# Nanobody variants against an antitoxin domain

The target is an antitoxin Xre/MbcA/ParS-like toxin-binding domain-containing protein from Pseudomonadota.

Target sequence: MSASNASPEQLLLRTQKVMNALDDWGLTGEQILAVLDFPSTERSRHLARYRKDTPFPDDEKVICRVTFLLGIIDALRTTYPRNLQMGARWMAEPHIRLKNRCPLQAMLEDGEQGVVAVLSELDCAYAWELSGSKIN

Starting nanobody, numbered sequentially along the chain: DVQLVESGGGLVQPGGSLRLSCAASGDISSFNIMGWYRQAPGKQRELVATITRNGITDYADSVKGRFTISRDNAKNTVYLQMNSLRPEDTAVYYCNAFRSSADRPAAHYWGQGTLVTVSS

Folding the sequences together gives this model.
């Protein structure tokens, strides 16, 4: 079996998973284009196809962002397995290690570095939840 | 700010059906995720069902196949159709709306609740 045999259905499911998460987090179409690192020629009104029946383009920048975003989505599901709203809330609340910005703002302002910082913060948040530790 | 008003609760026999409505004073398309929670006496509030702005639904295991969440953006209303009701479904049911964005703090809005009693 070859990894090159990933089905179009699998690629579409990944696309839909990312689009649904970005929408659940409350990003606008312009913000979605920015987070996915789409070229400036892409229009926000064309994003609807990625919610329906079209995989993301085979573009190196977009693939990289999708990979990181899938990591964030999976980490949120691990941290908040029973409540989709809690994961979305976490993405929209300010965090000290992100300069008191929410994860969404960090990703929009800092590009790939912002996405990596959000992943790092989620690893820290998960460890915190497991330990039950208290600061102070 | 946004007000959520639940209606449709009441007394029903086991196996019966009820339809809950949640009318919003503002545009529900501004909320990323809307849903229904319930709280039975002496128990923690629990998530029952959610519906996203894109129409993606999710359900607690205890209600799958019996409850259906839906939304009507033109009427600014979210519904919970409850079928095959059981005494264990007795609770106060709360509508919830969640808004997040990169530009504003996240917000939850809650209705006052509507009582559903399933009596044997």
């Amino acid at each position: 079996m070859s990894a090159s045999n990933a089905s179009p259905e699998q690629l579409l499911l990944r696309t839909q998973k990312v689009m649904n998460a970005l929408d659940d987090w409350g990003l606008t179409g312009e913000q979605i284009l920015a987070v996915l690192d789409f070229p400036s020629t892409e229009r926000s009104r064309h994003l609807a196809r990625y919610r329906k029946d079209t995989p993301f383009p085979d573009d190196e920048k977009v693939i990289c962002r999708v990979t990181f975003l899938l990591g964030i989505i999976d980490a949120l599901r691990t941290t908040y397995p029973r409540n989709l709203q809690m994961g979305a809330r976490w993405m929209a609340e300010p965090h000290i290690r992100l300069k008191n910005r929410c994860p969404l703002q960090a990703m929009l302002e800092d590009g790939e570095q912002g996405v990596v910082a959000v992943l790092s913060e989620l690893d820290c948040a998960y460890a915190w939840e497991l330990s039950g530790s208290k600061i102070n | 700010d946004v007000q959520l008003v639940e209606s449709g609760g009441g007394l029903v026999q086991p196996g019966g059906s009820l339809r809950l409505s949640c009318a919003a004073s503002g545009d529900i398309s501004s909320f990323n995720i809307m849903g229904w929670y319930r709280q039975a006496p002496g128990k923690q509030r629990e998530l029952v069902a959610t519906i996203t702005r894109n129409g993606i639904t999710d359900y607690a295991d205890s209600v799958k196949g019996r409850f259906t969440i839906s939304r009507d953006n033109a009427k600014n209303t979210v519904y919970l159709q409850m079928n095959s009701l059981r005494p264990e479904d007795t609770a106060v049911y709360y509508c919830n709306a969640f808004r997040s964005s990169a530009d504003r703090p996240a917000a939850h809005y809650w209705g006052q609740g509507t009582l559903v009693t399933v009596s044997s």

All structures and outcomes here are a model's predictions, unverified by experiment.

## Variant 1

Q: What happens to binding if we introduce S100A into the nanobody's CDR3?

A: Predicted binding decreases sharply. S100 hydrogen-bonds to the backbone of target W25. Alanine lacks the hydroxyl, and the model finds no reliable pose, suggesting that the starting design depends on this bond.

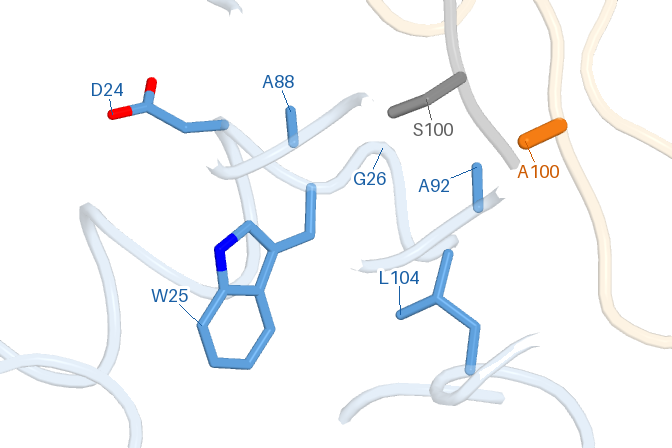
S100A near target W25 and G26, with the old side chain gray, the new one orange and target residues blue. Dashes in these pictures mark polar contacts in a single prediction; the text counts only contacts that most of the models share.

## Variant 2

Q: What does D103S, in CDR3, do to affinity?

A: It greatly reduces predicted affinity. D103 hydrogen-bonds to target Q31, whereas serine, probably too short, makes no lasting contact. Binder N54 also loses its bond to target N20.

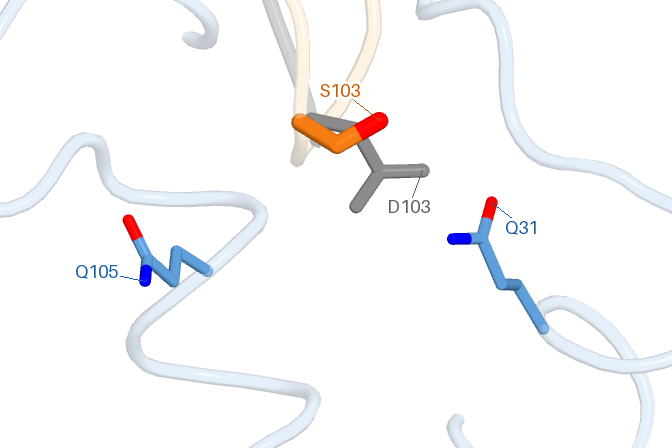
D103S with target Q31 and Q105.

## Variant 3

Q: How do N32M in CDR1 and N96R in CDR3 look for binding?

A: Very poor in the prediction. N32 hydrogen-bonds to the backbone of target D23 and D24, and N96 to target Q85. Methionine lacks the amide and arginine is much longer. Either could explain why the pose becomes uncertain.

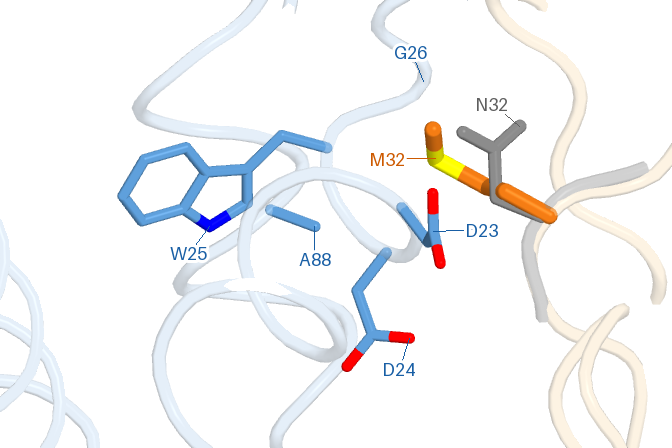
N32M, overlaid on the earlier pose, near target D23 and D24.

## Variant 4

Q: How do I33F in CDR1 and D58E in CDR2 alter recognition of the target?

A: Predicted recognition improves, and this becomes the current lead. I33 rests against target L84 and Q85, while the broader phenylalanine also reaches D24 and A88. D58 only grazes target R77, but the longer glutamate forms a salt bridge with it and leans on L84. Better reach may help at both positions, though their contributions cannot be separated.

Binder T50 gains a hydrogen bond to target Q85, and binder A106 meets target R89. Binder N32 and N54 lose some packing, and S100 gives up its bond to target W25.

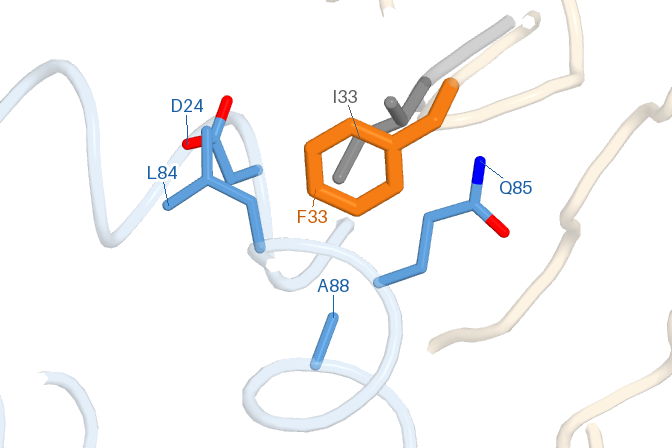
I33F among target D24, L84, Q85 and A88.

## Variant 5

Q: Suppose N32Y and F33N in CDR1 and E58D and Y59W in CDR2 were present. Would this be a poorer binder?

A: Yes, a far poorer one is predicted, with no dependable pose. The swaps remove N32's amide and F33's ring, shorten the acid that reaches target R77, and enlarge a residue skimming target R82. No single culprit can be named.

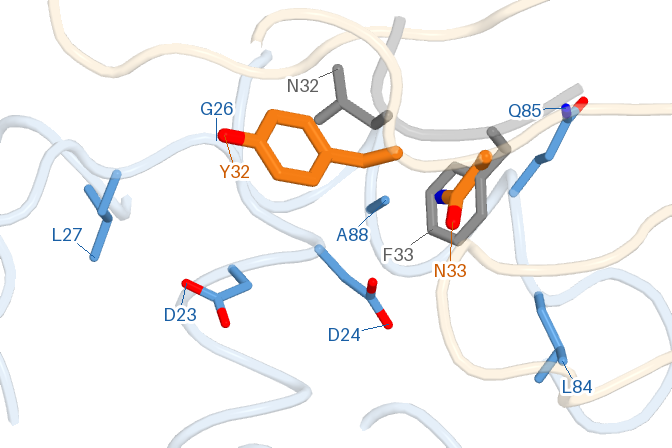
F33N and N32Y near target D24, L84 and Q85.

## Variant 6

Q: Is the CDR3 variant A102M a stronger or weaker binder than the current lead?

A: Much weaker, the model predicts, and its placement is uncertain. A102 sits against target L104 while its backbone hydrogen-bonds to target Q105. A long methionine may crowd this close approach.

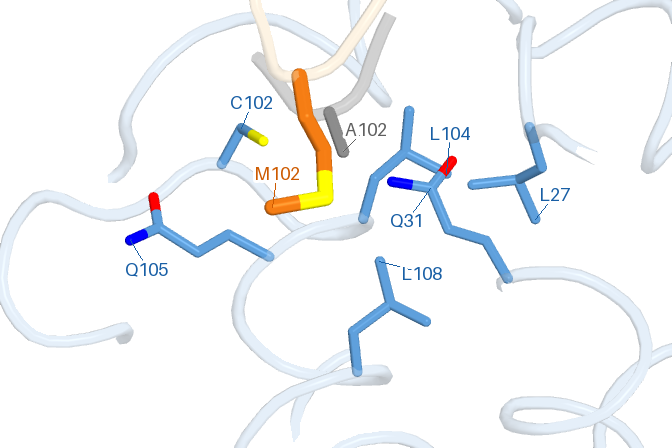
A102M near target L27, L104 and Q105.

## Variant 7

Q: What happens to binding with T52L in CDR2 plus F98L, S100T and A106V in CDR3?

A: Predicted binding decreases steeply, and no convincing pose emerges. In the current lead, T52 touches target D24, F98 covers target Q85, A88 and R89, S100 brushes target W25, and A106 meets target R89. Losing the ring at 98 could hurt, as could added bulk at the other positions.

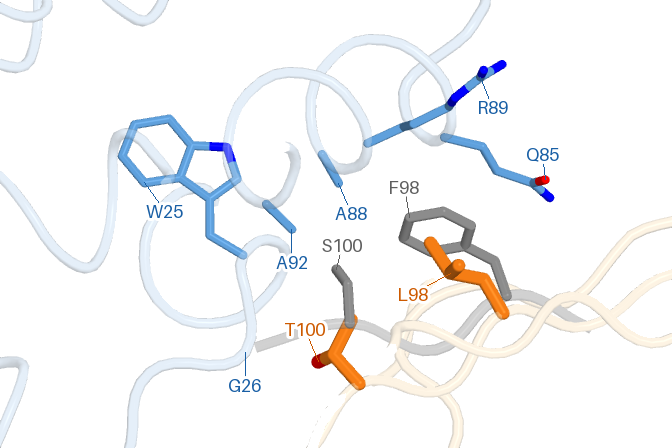
F98L and S100T, overlaid on the earlier pose, near target W25, A88 and R89.

## Variant 8

Q: What does S101G, in CDR3, do to affinity?

A: It raises predicted affinity, so the current lead now carries G101. Serine and glycine both only skim target W25, G26, A92 and L104, so contacts do not explain the gain. Glycine may let the loop bend more comfortably.

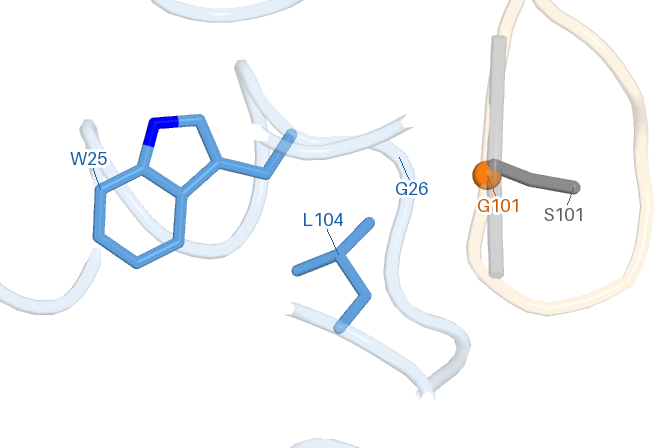
S101G beside target W25, G26 and L104.

## Variant 9

Q: How do I56F in CDR2 and S100P in CDR3 look for binding?

A: Poor: modelled binding deteriorates. Phenylalanine touches target N20 as isoleucine does, and proline settles against target W25, which serine only brushes.

Binder N32 shifts its backbone hydrogen bond from target D24 to D23, and binder N54 loses its bond to D23. Binder E58 and H108 gain contacts with target L84 and R89, respectively, but these apparently do not compensate.

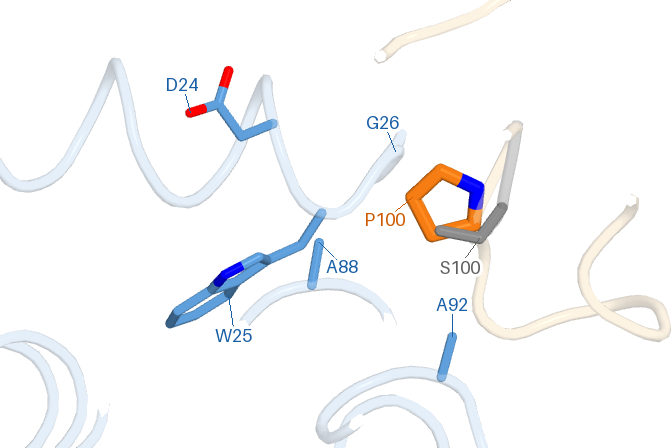
S100P near target W25, A88 and A92.

## Variant 10

Q: How does A102I, in CDR3, alter recognition?

A: Predicted recognition worsens greatly. Isoleucine extends alanine's contact with target L104 to L27, Q31 and L108, but the backbone hydrogen bond to target Q105 disappears. Its branched bulk may push the loop out of place, so touching more of the target need not help.

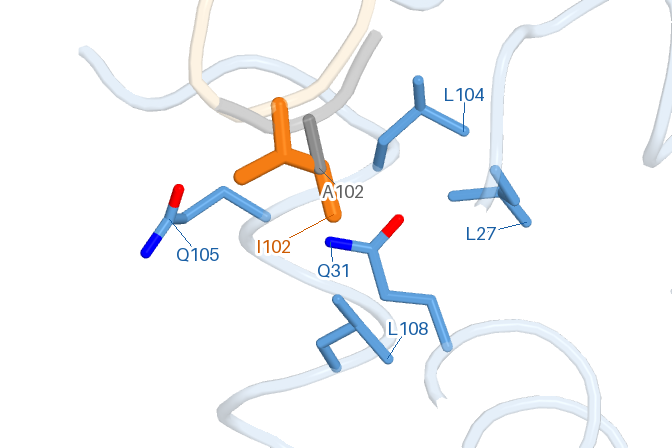
A102I among target L27, Q31, L104, Q105 and L108.

## Variant 11

Q: Suppose M34L and G35Y in CDR1, N54V in CDR2 and N96K in CDR3 were present. Would this be a poorer binder?

A: Yes, a poorer one is expected. Around target Q85, L34 loses methionine's faint contact, Y35 adds a hydrogen bond where glycine hardly touches, and K96 keeps asparagine's bond. V54 rests on target D23 but cannot reproduce N54's hydrogen bonds to N20 and D23.

Binder R53 gains a salt bridge to target D23. However, binder F33, Y37 and E58 lose their links to target A88, Q85 and R77, respectively, and the losses seem to dominate.

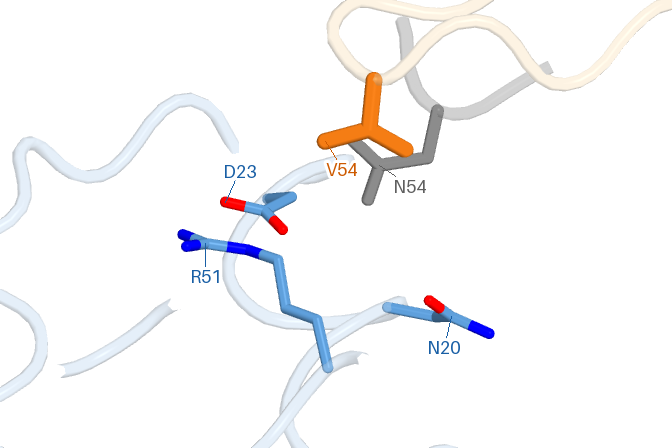
N54V near target N20 and D23.

## Variant 12

Q: Is a variant with F33Y in CDR1, N54A in CDR2, and S100D and H108Q in CDR3 stronger or weaker than the current lead?

A: Far weaker in the prediction, with no settled pose. F33's closely packed ring gains a hydroxyl, and N54 loses the amide that bonds to target N20 and D23. A charge arrives near target W25, and H108's light touch on target Q85 and R89 changes too. Any of these could contribute.

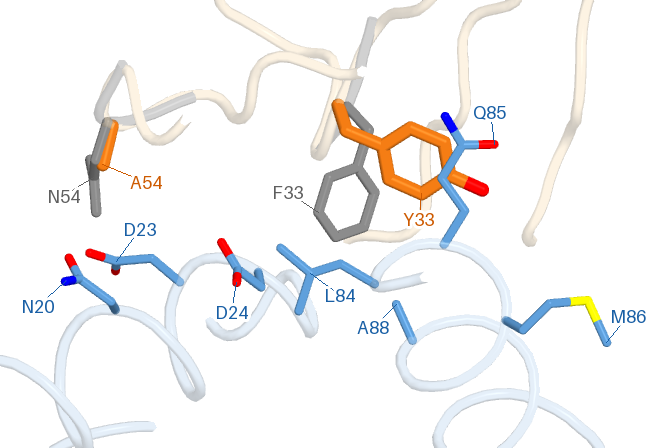
F33Y and N54A, overlaid on the earlier pose, near target N20, D23 and L84.

## Variant 13

Q: What happens to binding if we introduce F33D in CDR1 and F98E in CDR3?

A: Predicted binding decreases drastically, and the model cannot place the binder reliably. Both rings lie against the target helix bearing A88. Acids probably cover its nonpolar surface poorly, and D33 may also repel target D24.

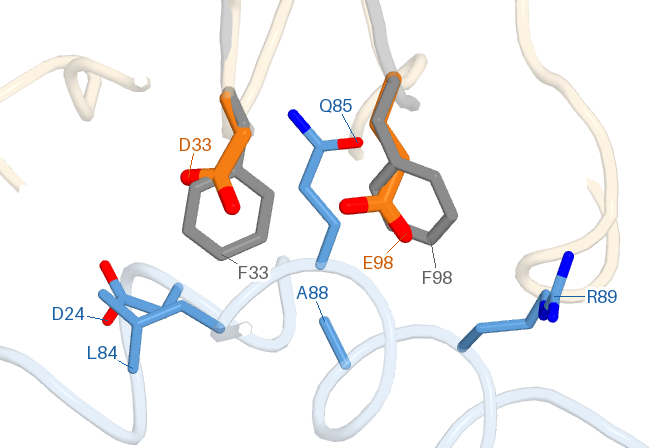
F33D and F98E, overlaid on the earlier pose, near target D24, A88 and R89.

## Variant 14

Q: What does D103Q, in CDR3, do to affinity?

A: It reduces predicted affinity. Glutamine keeps the hydrogen bond to target Q31, and binder R53 and N54 even gain contacts with target D23, so the contacts leave the drop unexplained. Since serine also fares badly, aspartate's charge or shape may matter.

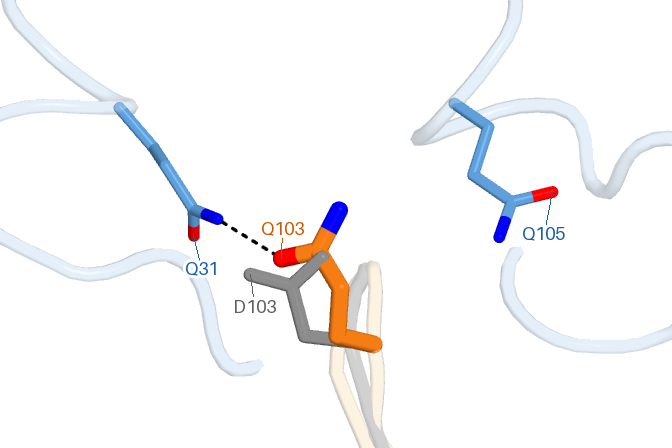
D103Q with target Q31 and Q105.

## Variant 15

Q: How does A106P, in CDR3, look for binding?

A: Unremarkable, with predicted binding about unchanged. Proline keeps alanine's contact with target R89 and adds A92 and E93, while binder N54 nestles against target D23. The ring seems to fit without clear benefit, and the current lead keeps A106.

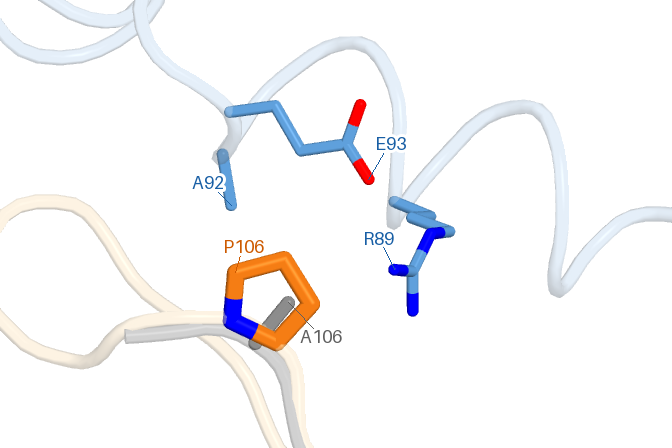
A106P beside target R89, A92 and E93.

## Variant 16

Q: How do Y59I in CDR2 and A102G in CDR3 alter recognition?

A: Predicted recognition worsens severely, leaving the pose in doubt. Y59 only grazes target R82, while A102 presses on target L104. Glycine removes that methyl group and may loosen the loop, though Y59I could share the blame.

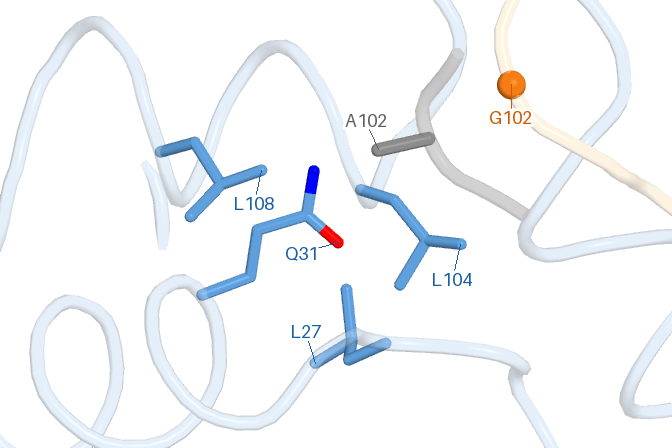
A102G, overlaid on the earlier pose, near target L27, L104 and L108.

## Variant 17

Q: Suppose A102P were present in CDR3. Would this be a poorer binder?

A: No, it is predicted to be about as good, and the current lead stays. Proline adds target L27 and L108 to alanine's contact with L104. Unlike isoleucine, it preserves the backbone hydrogen bond to target Q105, which may be why it is tolerated.

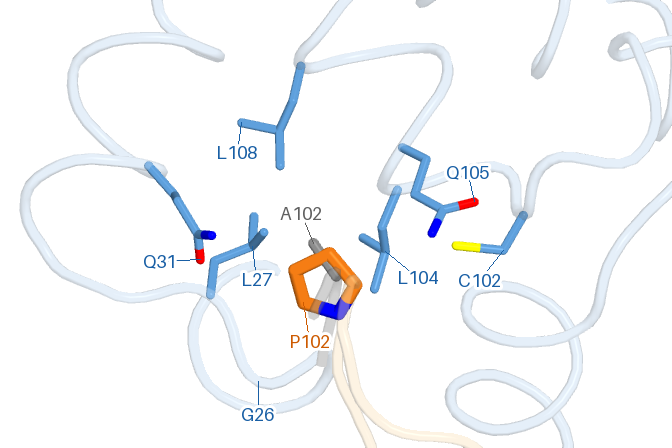
A102P among target L27, L104, Q105 and L108.

## Variant 18

Q: Is a CDR3 variant with S100A, A102P, A106P and H108D stronger or weaker than the current lead?

A: Stronger, the model predicts, and all these swaps are kept. H108 only brushes target Q85 and R89, whereas D108 hydrogen-bonds to Q85 and forms a salt bridge with R89. The prolines repeat their earlier contacts. Binder N54 and E58 gain packing against target D23 and R82, respectively, while binder Y37 loses its bond to Q85.

A100 lightly touches target W25. This swap, so damaging in variant 1, is probably tolerated because serine's hydrogen bond is already gone. With each proline neutral alone, D108 is a plausible source of the gain, but it is never tested separately.

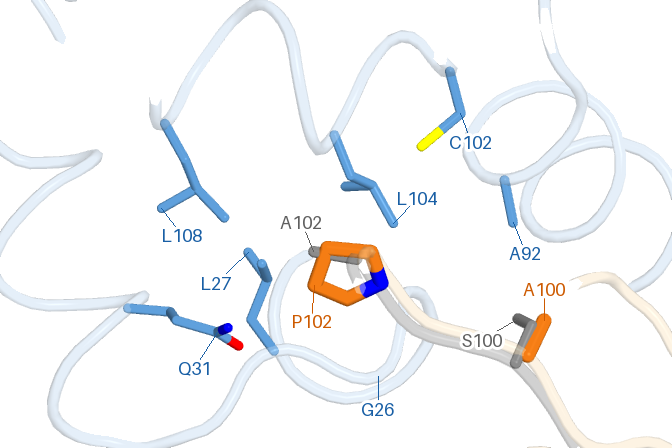
A102P and S100A near target L27, A92, L104 and L108.

## What this target wants

Variant 18 is the best design overall, carrying I33F, D58E, S100A, S101G, A102P, A106P and H108D. It is predicted to bind far better than the start, with a confidently modelled interface.

Final sequence: DVQLVESGGGLVQPGGSLRLSCAASGDISSFNFMGWYRQAPGKQRELVATITRNGITEYADSVKGRFTISRDNAKNTVYLQMNSLRPEDTAVYYCNAFRAGPDRPPADYWGQGTLVTVSS

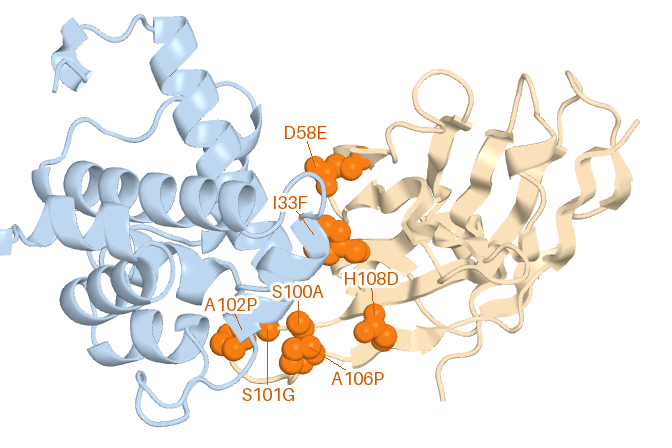
The final complex, with the target pale blue, the binder pale orange and side chains that differ from the start as orange spheres.

The predictions favor phenylalanines at binder positions 33 and 98, covering the target's L84 to R89 stretch. They favor acids facing its arginines, with binder E58 reaching target R77, D108 reaching R89 and framework D61 pairing with R82. Small polar residues complete the interface: binder N32, T52 and N54 around target N20, D23 and D24, and binder N96 at target Q85. Much of this evidence comes from combined swaps, so individual preferences are tentative.

In CDR3, the predictions favor glycine at 101, aspartate at 103, and compact alanine or proline at 102 and 106. They argue against methionine or isoleucine at 102, acids replacing the phenylalanines, and extra packing bought at the cost of established hydrogen bonds.